User: The target is a translation initiation factor from Bacteroidota, possibly just one domain of it: MVYSTDPDFDFSTPDEEVEELPPEAQPLRIRLDRKGRKGKEVTLVSGFVGPEGRLQELGKWLKGQCGTGGSVKEGEILLQGDHREKVLQLLLKNGYAKTRKQG

The starting binder is a nanobody: EVQLLESGGGLVQPGGSLRLSCAASGFTEEVSYMSWVRQAPGKGPEWVSGINIEIGMIYYADSVKGRFTISRDNSKNTLYLQMNSLRAEDTAVYYCARGFIDDGGEIFYYRGQGTLVTVSS

Folding the sequences together gives this model.
């Protein structure tokens, strides 16, 4: 789990021209994971279509709302602890209408 | 009860600018996301831009990025779309849209009557 250390992080890069889906079209999925974490749980939000920097903005907001640590890794948002239901409600309330829990 | 009223459309030459407004009323509890959608003659609806006030994120379709700016005036509950460098392909009826979450978690979007933007020499 790695936070970005780049102080001039560029959310728009010409090398990856991934068009960001509107929030209501994002196929977000929420799951719980314990793999390789010695019993600690993390909430993972996957399925985002768009630039990495945009996902980082969403992840930062979710971390604040859940009052927890986390990161963006491999196209997913990671939040420490089991926040599945809270994350679902937050995303639905903020226009991410296709969000579903996987487990 | 929920009302959305778009205004600011008109006839403009290519390269020109227009600012669209959307006045909203009757909202008590709603999705924090608001958007502009347009429909050109004979075509289906096309999402243009959105803004999420609670998160603080702004979204643009690639076709308008760098030319259009979405904004909101909290004191007037008004959504804006500043359209610069207009092109003939921007000709469309523009609708503002806002969603609500029902008891089952479904989002229902309301839109206004639209405002016509015509970009023509």
């Amino acid at each position: 789990m790695v936070y970005s250390t780049d102080p001039d992080f560029d959310f728009s890069t010409p090398d990856e021209e991934v068009e960001e889906l509107p929030p209501e079209a994002q196929p977000l999925r929420i799951r719980l994971d314990r793999k390789g974490r010695k019993g600690k749980e993390v909430t993972l939000v996957s399925g985002f279509v768009g630039p990495e920097g945009r996902l980082q903005e969403l992840g930062k907001w979710l971390k604040g709302q859940c009052g927890t640590g986390g990161s963006v890794k491999e196209g997913e948002i990671l939040l420490q602890g089991d926040h599945r239901e809270k994350v679902l409600q937050l995303l639905l309330k903020n226009g991410y209408a296709k969000t579903r829990k996987q487990g | 009860e929920v009302q959305l009223l778009e205004s600011g459309g008109g006839l403009v030459q290519p390269g020109g600018s227009l600012r669209l407004s959307c006045a909203a009323s009757g909202f008590t509890e709603e999705v924090s996301y608001m958007s502009w959608v347009r429909q050109a003659p004979g075509k289906g609806p096309e999402w243009v831009s959105g803004i999420n006030i609670e998160i603080g994120m702004i979204y643009y379709a690639d076709s308008v990025k760098g030319r259009f700016t979405i904004s909101r005036d909290n004191s007037k509950n008004t959504l804006y779309l500043q359209m610069n460098s207009l092109r003939a392909e921007d000709t469309a009826v523009y609708y503002c849209a806002r969603g609500f979450i029902d008891d089952g978690g479904e989002i229902f979007y309301y839109r206004g009557q639209g405002t016509l933007v015509t970009v023509s020499s």

Where does it sit on the target?

Advisor: It covers a mostly helical site. Numbering runs sequentially along each chain, without an antibody scheme. The binder's CDR2 loop lies across target R54, E57, L58, W61 and N94, with binder Y59 reaching target E20, P23 and Y96. CDR1 meets target P23, E24 and K93 through G95, while CDR3 touches target L92, K93 and A97. All structures here are models, and every effect on binding is computed rather than measured.

User: What does M57->F do in CDR2?

Advisor: It is predicted to be beneficial. Like methionine, phenylalanine rests against target R54, E57 and L58, and its rigid ring probably fits their nonpolar portions better. Binder Y33 gains contact with target N94, although binder N52 and E54 each lose a hydrogen bond. This candidate becomes the parent, the design on which further edits are made and against which they are judged.

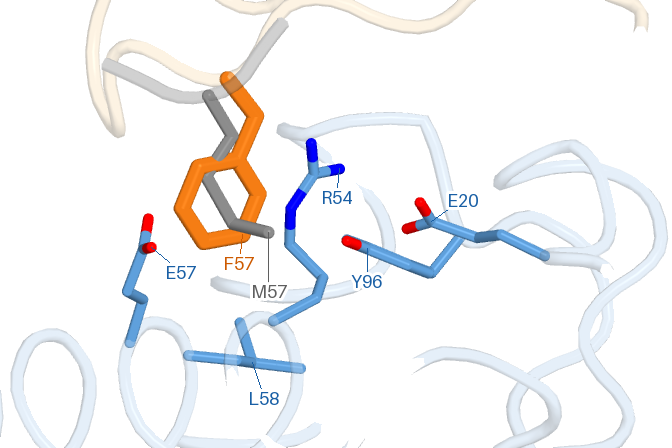
M57->F beside target R54, E57 and L58, with the old side chain gray, the new one orange and target residues blue. Here and below, any dashes link polar atoms that lie close in one sampled model; only those that persist from model to model count as bonds in the text.

User: What about N52->S, I53->F and I55->L together in CDR2?

Advisor: The modelled interaction gets stronger. Binder S52 hydrogen bonds to target N94, whose backbone the asparagine bonded to. Binder L55 keeps isoleucine's contacts with target W61 and N94, adds target L58, and bonds to N94 through its backbone. Position 53 has no stable contact either way. Fuller packing may help, but no single edit can take the credit. All three carry forward.

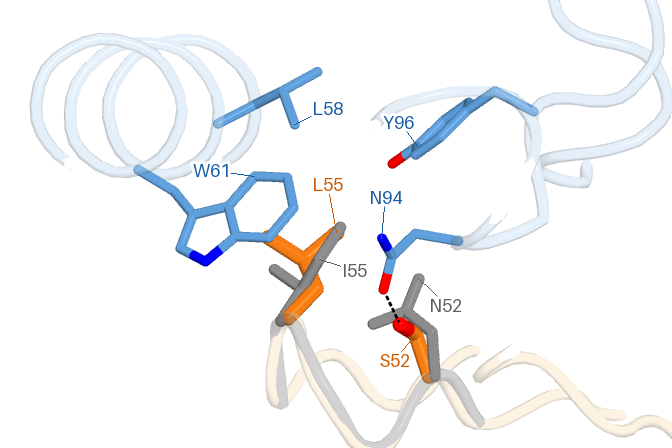
I55->L and N52->S near target L58, W61 and N94, with the old binder superposed on the new pose.

User: And G99->L in CDR3?

Advisor: This candidate underperforms in silico. Glycine has no lasting contact, whereas leucine reaches target G95 and A97. Binder E54 also gains a salt bridge to target K93, but binder Y109 loses target A97. The added bulk may displace existing packing, and the parent keeps glycine.

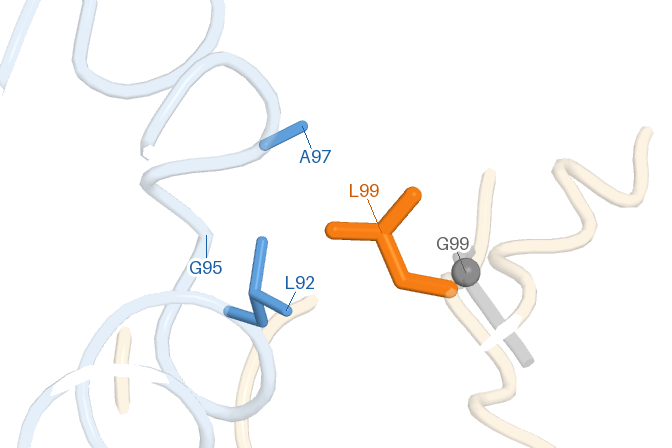
G99->L with target L92, G95 and A97.

User: How do L55->H and G56->L in CDR2 fare with Y109->M in CDR3?

Advisor: Predicted affinity falls sharply. In the parent, binder L55 sits against target L58, W61 and N94, binder Y109 touches target A97, and binder G56 has no regular partner. The candidate cannot be placed reliably, so its contacts cannot explain the loss. A polar histidine on a largely hydrophobic patch is one possible cause. The parent stays.

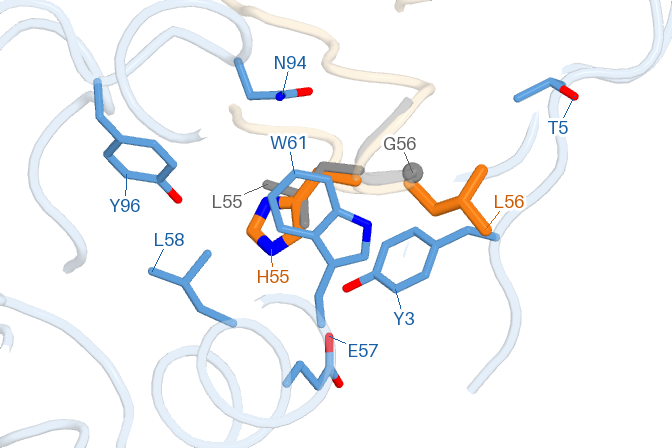
L55->H and G56->L laid onto the parent's pose, near target L58, W61 and N94.

User: What happens with S32->G in CDR1?

Advisor: It is predicted to be strongly deleterious. The backbone hydrogen bond to target K93 survives, but the binder shifts. Binder V31 gains contacts, while binder S52 and E54 lose their hydrogen bonds to target N94, and binder L55 leaves target L58. Glycine's flexibility may loosen a loop that positions the interface, so serine is retained.

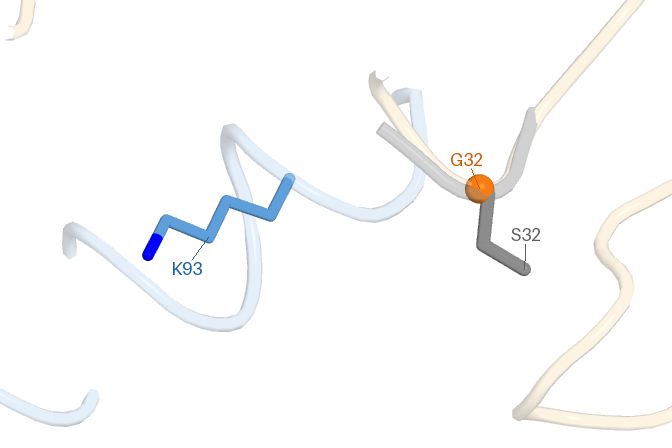
S32->G beside target K93, with the old binder overlaid on the new pose.

User: What about L55->D alone?

Advisor: The modelled interaction gets much weaker. Leucine's packing against target L58, W61 and N94 gives way to no dependable binding arrangement. Aspartate is short and charged, and burying it against leucine and tryptophan would probably strip away its water with little compensation. The edit is dropped.

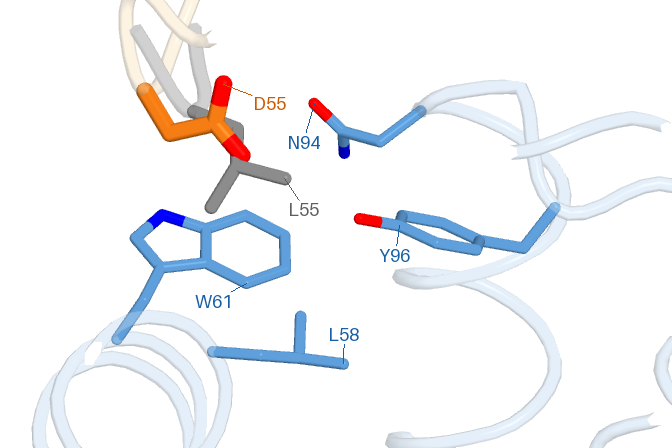
L55->D with target L58, W61, N94 and Y96.

User: And L55->M?

Advisor: Predicted affinity rises. Methionine keeps the packing against target L58, W61 and N94 and extends it to target Y96, though the backbone hydrogen bond to N94 disappears. A longer, flexible, nonpolar chain seems to follow this surface better than a branched one. This candidate becomes the parent.

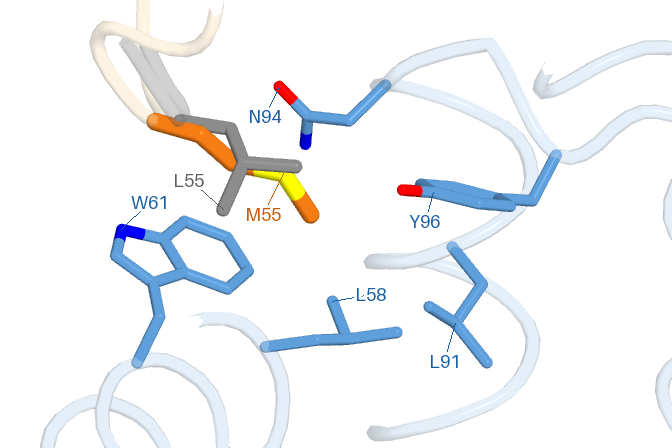
L55->M among target L58, W61, L91, N94 and Y96.

User: What does E54->S do next door?

Advisor: It is predicted to be neutral. Glutamate lies against target W61 and hydrogen bonds to target N94, while serine replaces both with a backbone hydrogen bond to W61. The exchange appears roughly even, suggesting that the long acidic side chain is dispensable. The parent keeps E54.

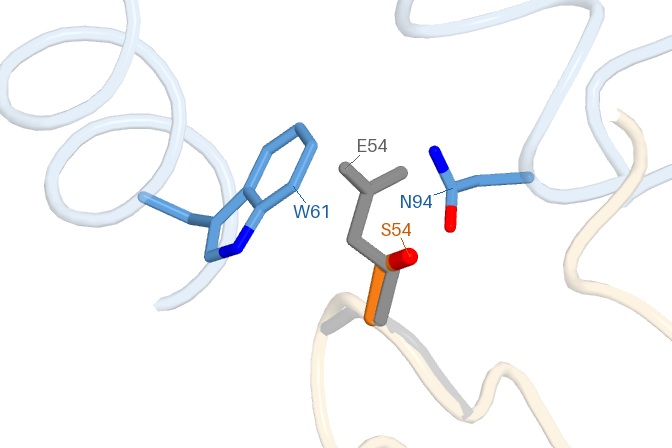
E54->S beside target W61 and N94.

User: How about I58->Y and Y59->L in CDR2, with I101->V in CDR3?

Advisor: This candidate underperforms badly in silico. Binder position 58 loses its backbone hydrogen bond to target R54. Binder L59 retains only target P23, giving up tyrosine's contacts with target E20, R54 and Y96. Valine no longer reaches target K93, and binder F57 loses target R54. The combined thinning probably explains the drop, though the edits cannot be separated. None is kept.

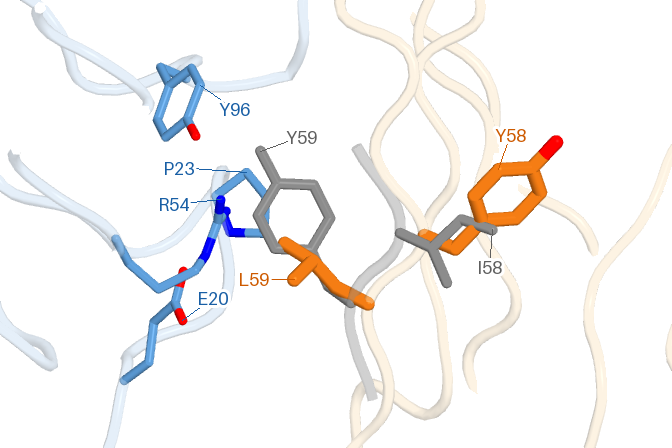
Y59->L and I58->Y with target E20, P23, R54 and Y96.

User: What comes of S35->R in CDR1?

Advisor: Predicted affinity falls. Serine only grazes target E24, while arginine presses against it and forms a salt bridge. Binder E54 also pairs with target K93, but binder I101 and Y109 lose target K93 and A97, respectively. Making room for arginine may cost more than the charge pairs return. Serine stays.

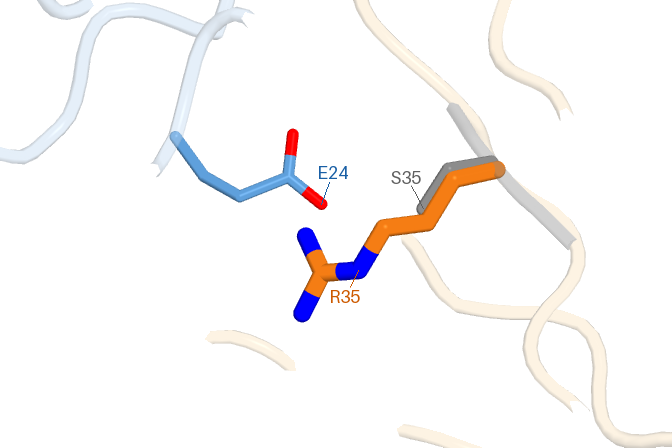
S35->R next to target E24.

User: And F57->Y in CDR2?

Advisor: It is predicted to be highly deleterious. Tyrosine still touches target E57 and hydrogen bonds to its backbone, but loses phenylalanine's packing against target R54 and L58. Binder M55 also loses target L58. Accommodating the hydroxyl probably pulls the ring out of its nonpolar seat, and the parent keeps phenylalanine.

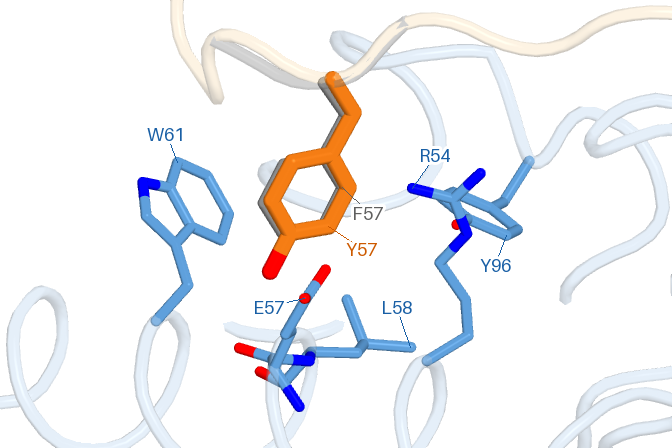
F57->Y near target R54, E57, L58 and W61.

User: What about Y109->N in CDR3?

Advisor: Predicted affinity is essentially unchanged. Asparagine gives up tyrosine's contact with target A97, while binder E54 gains a salt bridge to target K93. Either the lost contact matters little or the new one offsets it. The parent remains as it is.

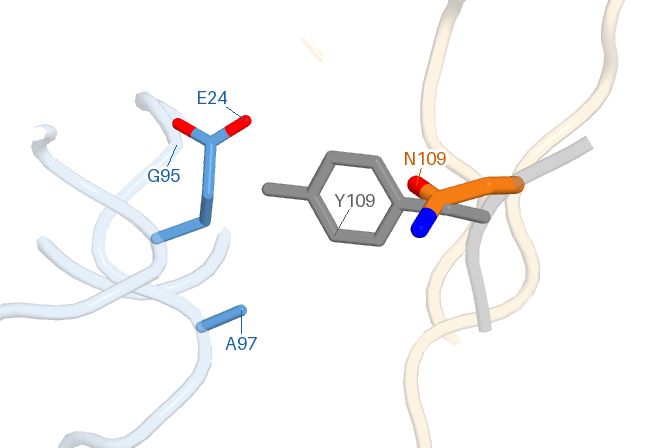
Y109->N with target E24, G95 and A97.

User: How do Y33->W, I58->T and G105->K fare, one in each CDR?

Advisor: The modelled interaction gets far weaker. Tryptophan keeps tyrosine's contacts with target P23, E24, N94 and G95, threonine keeps the backbone bond to target R54, and position 105 still has no stable partner. Those contacts leave the loss unexplained. Elsewhere, despite new polar contacts, binder F57 loses target R54 and L58, so the bulkier tryptophan may act indirectly, but this candidate does not isolate it. All three are dropped.

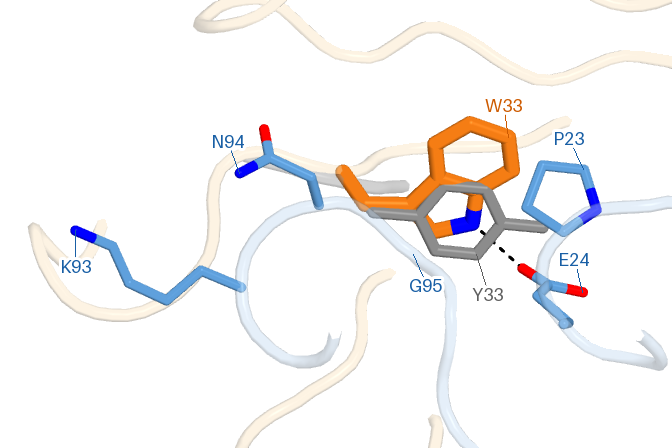
Y33->W among target P23, E24, N94 and G95.

User: What does I107->L do in CDR3?

Advisor: It performs about like the parent in silico. Isoleucine just brushes target L92, whereas leucine rests on target A97. This looks like a trade between minor hydrophobic contacts, and it is not carried forward.

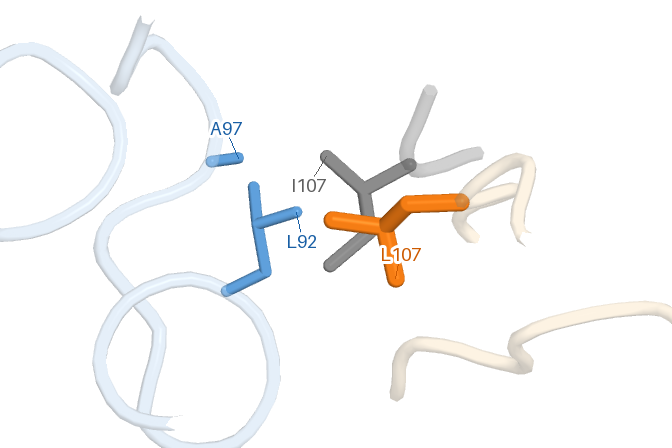
I107->L beside target L92 and A97.

User: And E30->D in CDR1, together with F57->R and I107->P?

Advisor: Predicted affinity falls steeply. Arginine forms salt bridges with target E20 and E57 and adds hydrogen bonds, but loses target L58 and brings its positive charge near target R54. Aspartate scarcely reaches target K93, which glutamate lies against. Proline touches target A97, while binder I101 and Y109 lose their contacts. Losing the nonpolar ring is a plausible cause, though the other edits may contribute. The parent stands.

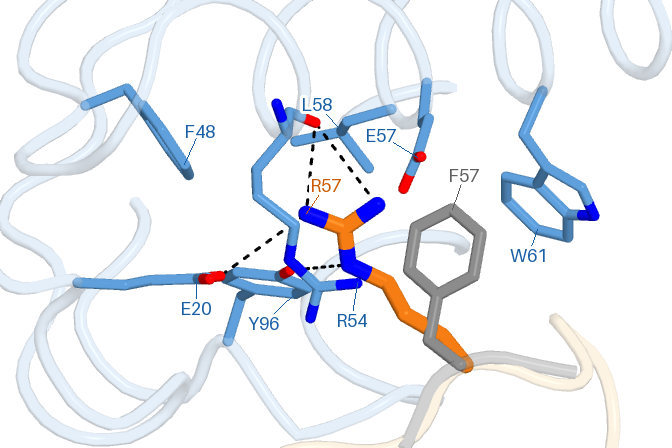
F57->R with target E20, R54, E57, L58 and Y96.

User: What about I58->T with the CDR3 edits E106->T and I107->V?

Advisor: The combination is predicted to be neutral. Binder T58 preserves the bond to target R54, as expected for a backbone contact. Position 106 has no consistent partner before or after, and valine settles on target A97 instead of skimming target L92. These positions seem to tolerate small side chains, but the parent is unchanged.

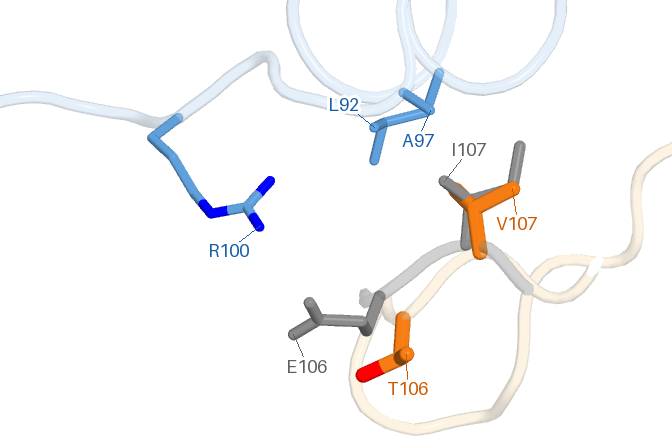
I107->V and E106->T near target L92, A97 and R100.

User: How does M55->Y fare in CDR2?

Advisor: It underperforms by a wide margin in silico. Tyrosine keeps methionine's partners, target L58, W61, N94 and Y96, and adds hydrogen bonds. However, binder E54, F57 and D62 lose packing against target W61, L58 and E19, respectively. The ring may be too bulky to fit without dislodging other residues, so methionine stays.

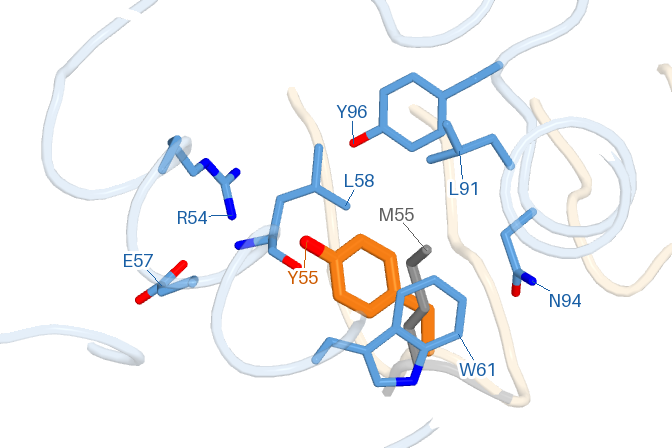
M55->Y among target L58, W61, N94 and Y96.

User: And Y59->F in the same loop?

Advisor: The modelled interaction holds about steady. Phenylalanine loses the hydrogen bond to target Y96 but still covers target E20, P23 and R54, suggesting that the ring matters more than the hydroxyl. Binder M55 loses target L58 without evident cost. The parent retains tyrosine.

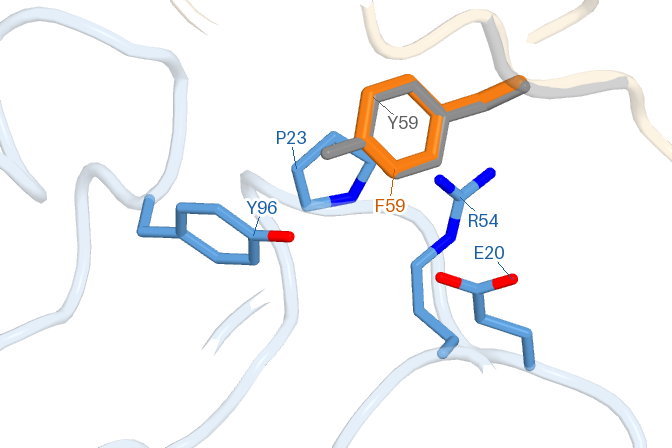
Y59->F beside target E20, P23, R54 and Y96.

User: What does F57->K do?

Advisor: It is predicted to be severely deleterious. Lysine forms a salt bridge with target E57, but sits near the positive target R54 and loses the ring's packing. The binder shifts, its M55 leaves target L58 and Y96, and its I58 loses the backbone bond to target R54. A charge pair apparently cannot replace nonpolar coverage here, and the edit is not kept.

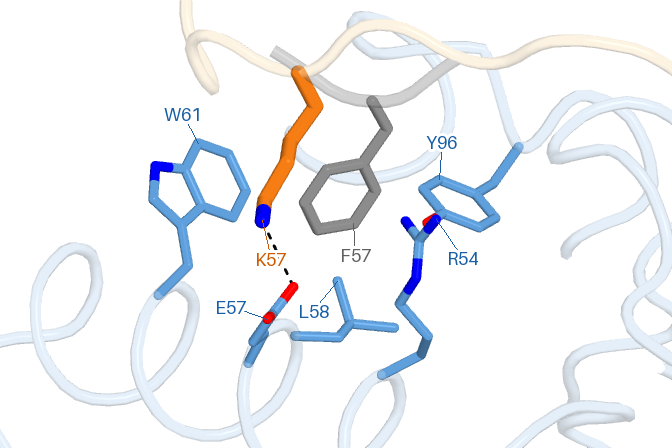
F57->K near target R54, E57 and L58.

User: Which design comes out best overall?

Advisor: The one carrying N52->S, I53->F, I55->M and M57->F, all in CDR2. It far outperforms the starting nanobody in silico, and its interface is predicted with confidence.

Its sequence is: EVQLLESGGGLVQPGGSLRLSCAASGFTEEVSYMSWVRQAPGKGPEWVSGISFEMGFIYYADSVKGRFTISRDNSKNTLYLQMNSLRAEDTAVYYCARGFIDDGGEIFYYRGQGTLVTVSS

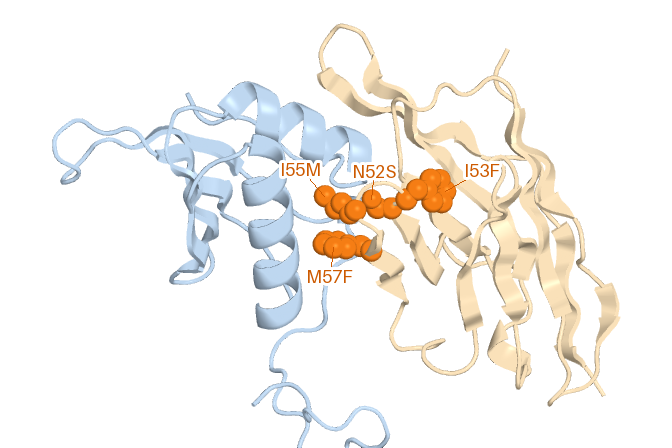
The whole final complex, with the target pale blue, the binder pale orange and side chains that differ from the start as orange spheres.

User: What does this target want from a binder?

Advisor: The predictions favor well-fitted nonpolar side chains over target L58 and its neighbors: flexible methionine at binder position 55, reaching target W61 and Y96, and phenylalanine at 57, against target R54 and E57. They also appear to favor an aromatic ring at binder position 59, with or without a hydroxyl.

Around that core, the favored design keeps binder S32 against the backbone of target K93, binder Y33 across target P23, E24 and G95, and hydrogen bonds from binder S52 to target N94 and from the backbone of binder I58 to target R54. Binder positions 54, 58, 106, 107 and 109 accept some substitutions with little predicted change.

The predictions argue against charge or tyrosine at binder positions 55 and 57, glycine at 32, and the added bulk of arginine at 35 or leucine at 99. An extra salt bridge or hydrogen bond does not by itself raise predicted affinity, especially when it comes at the expense of existing packing.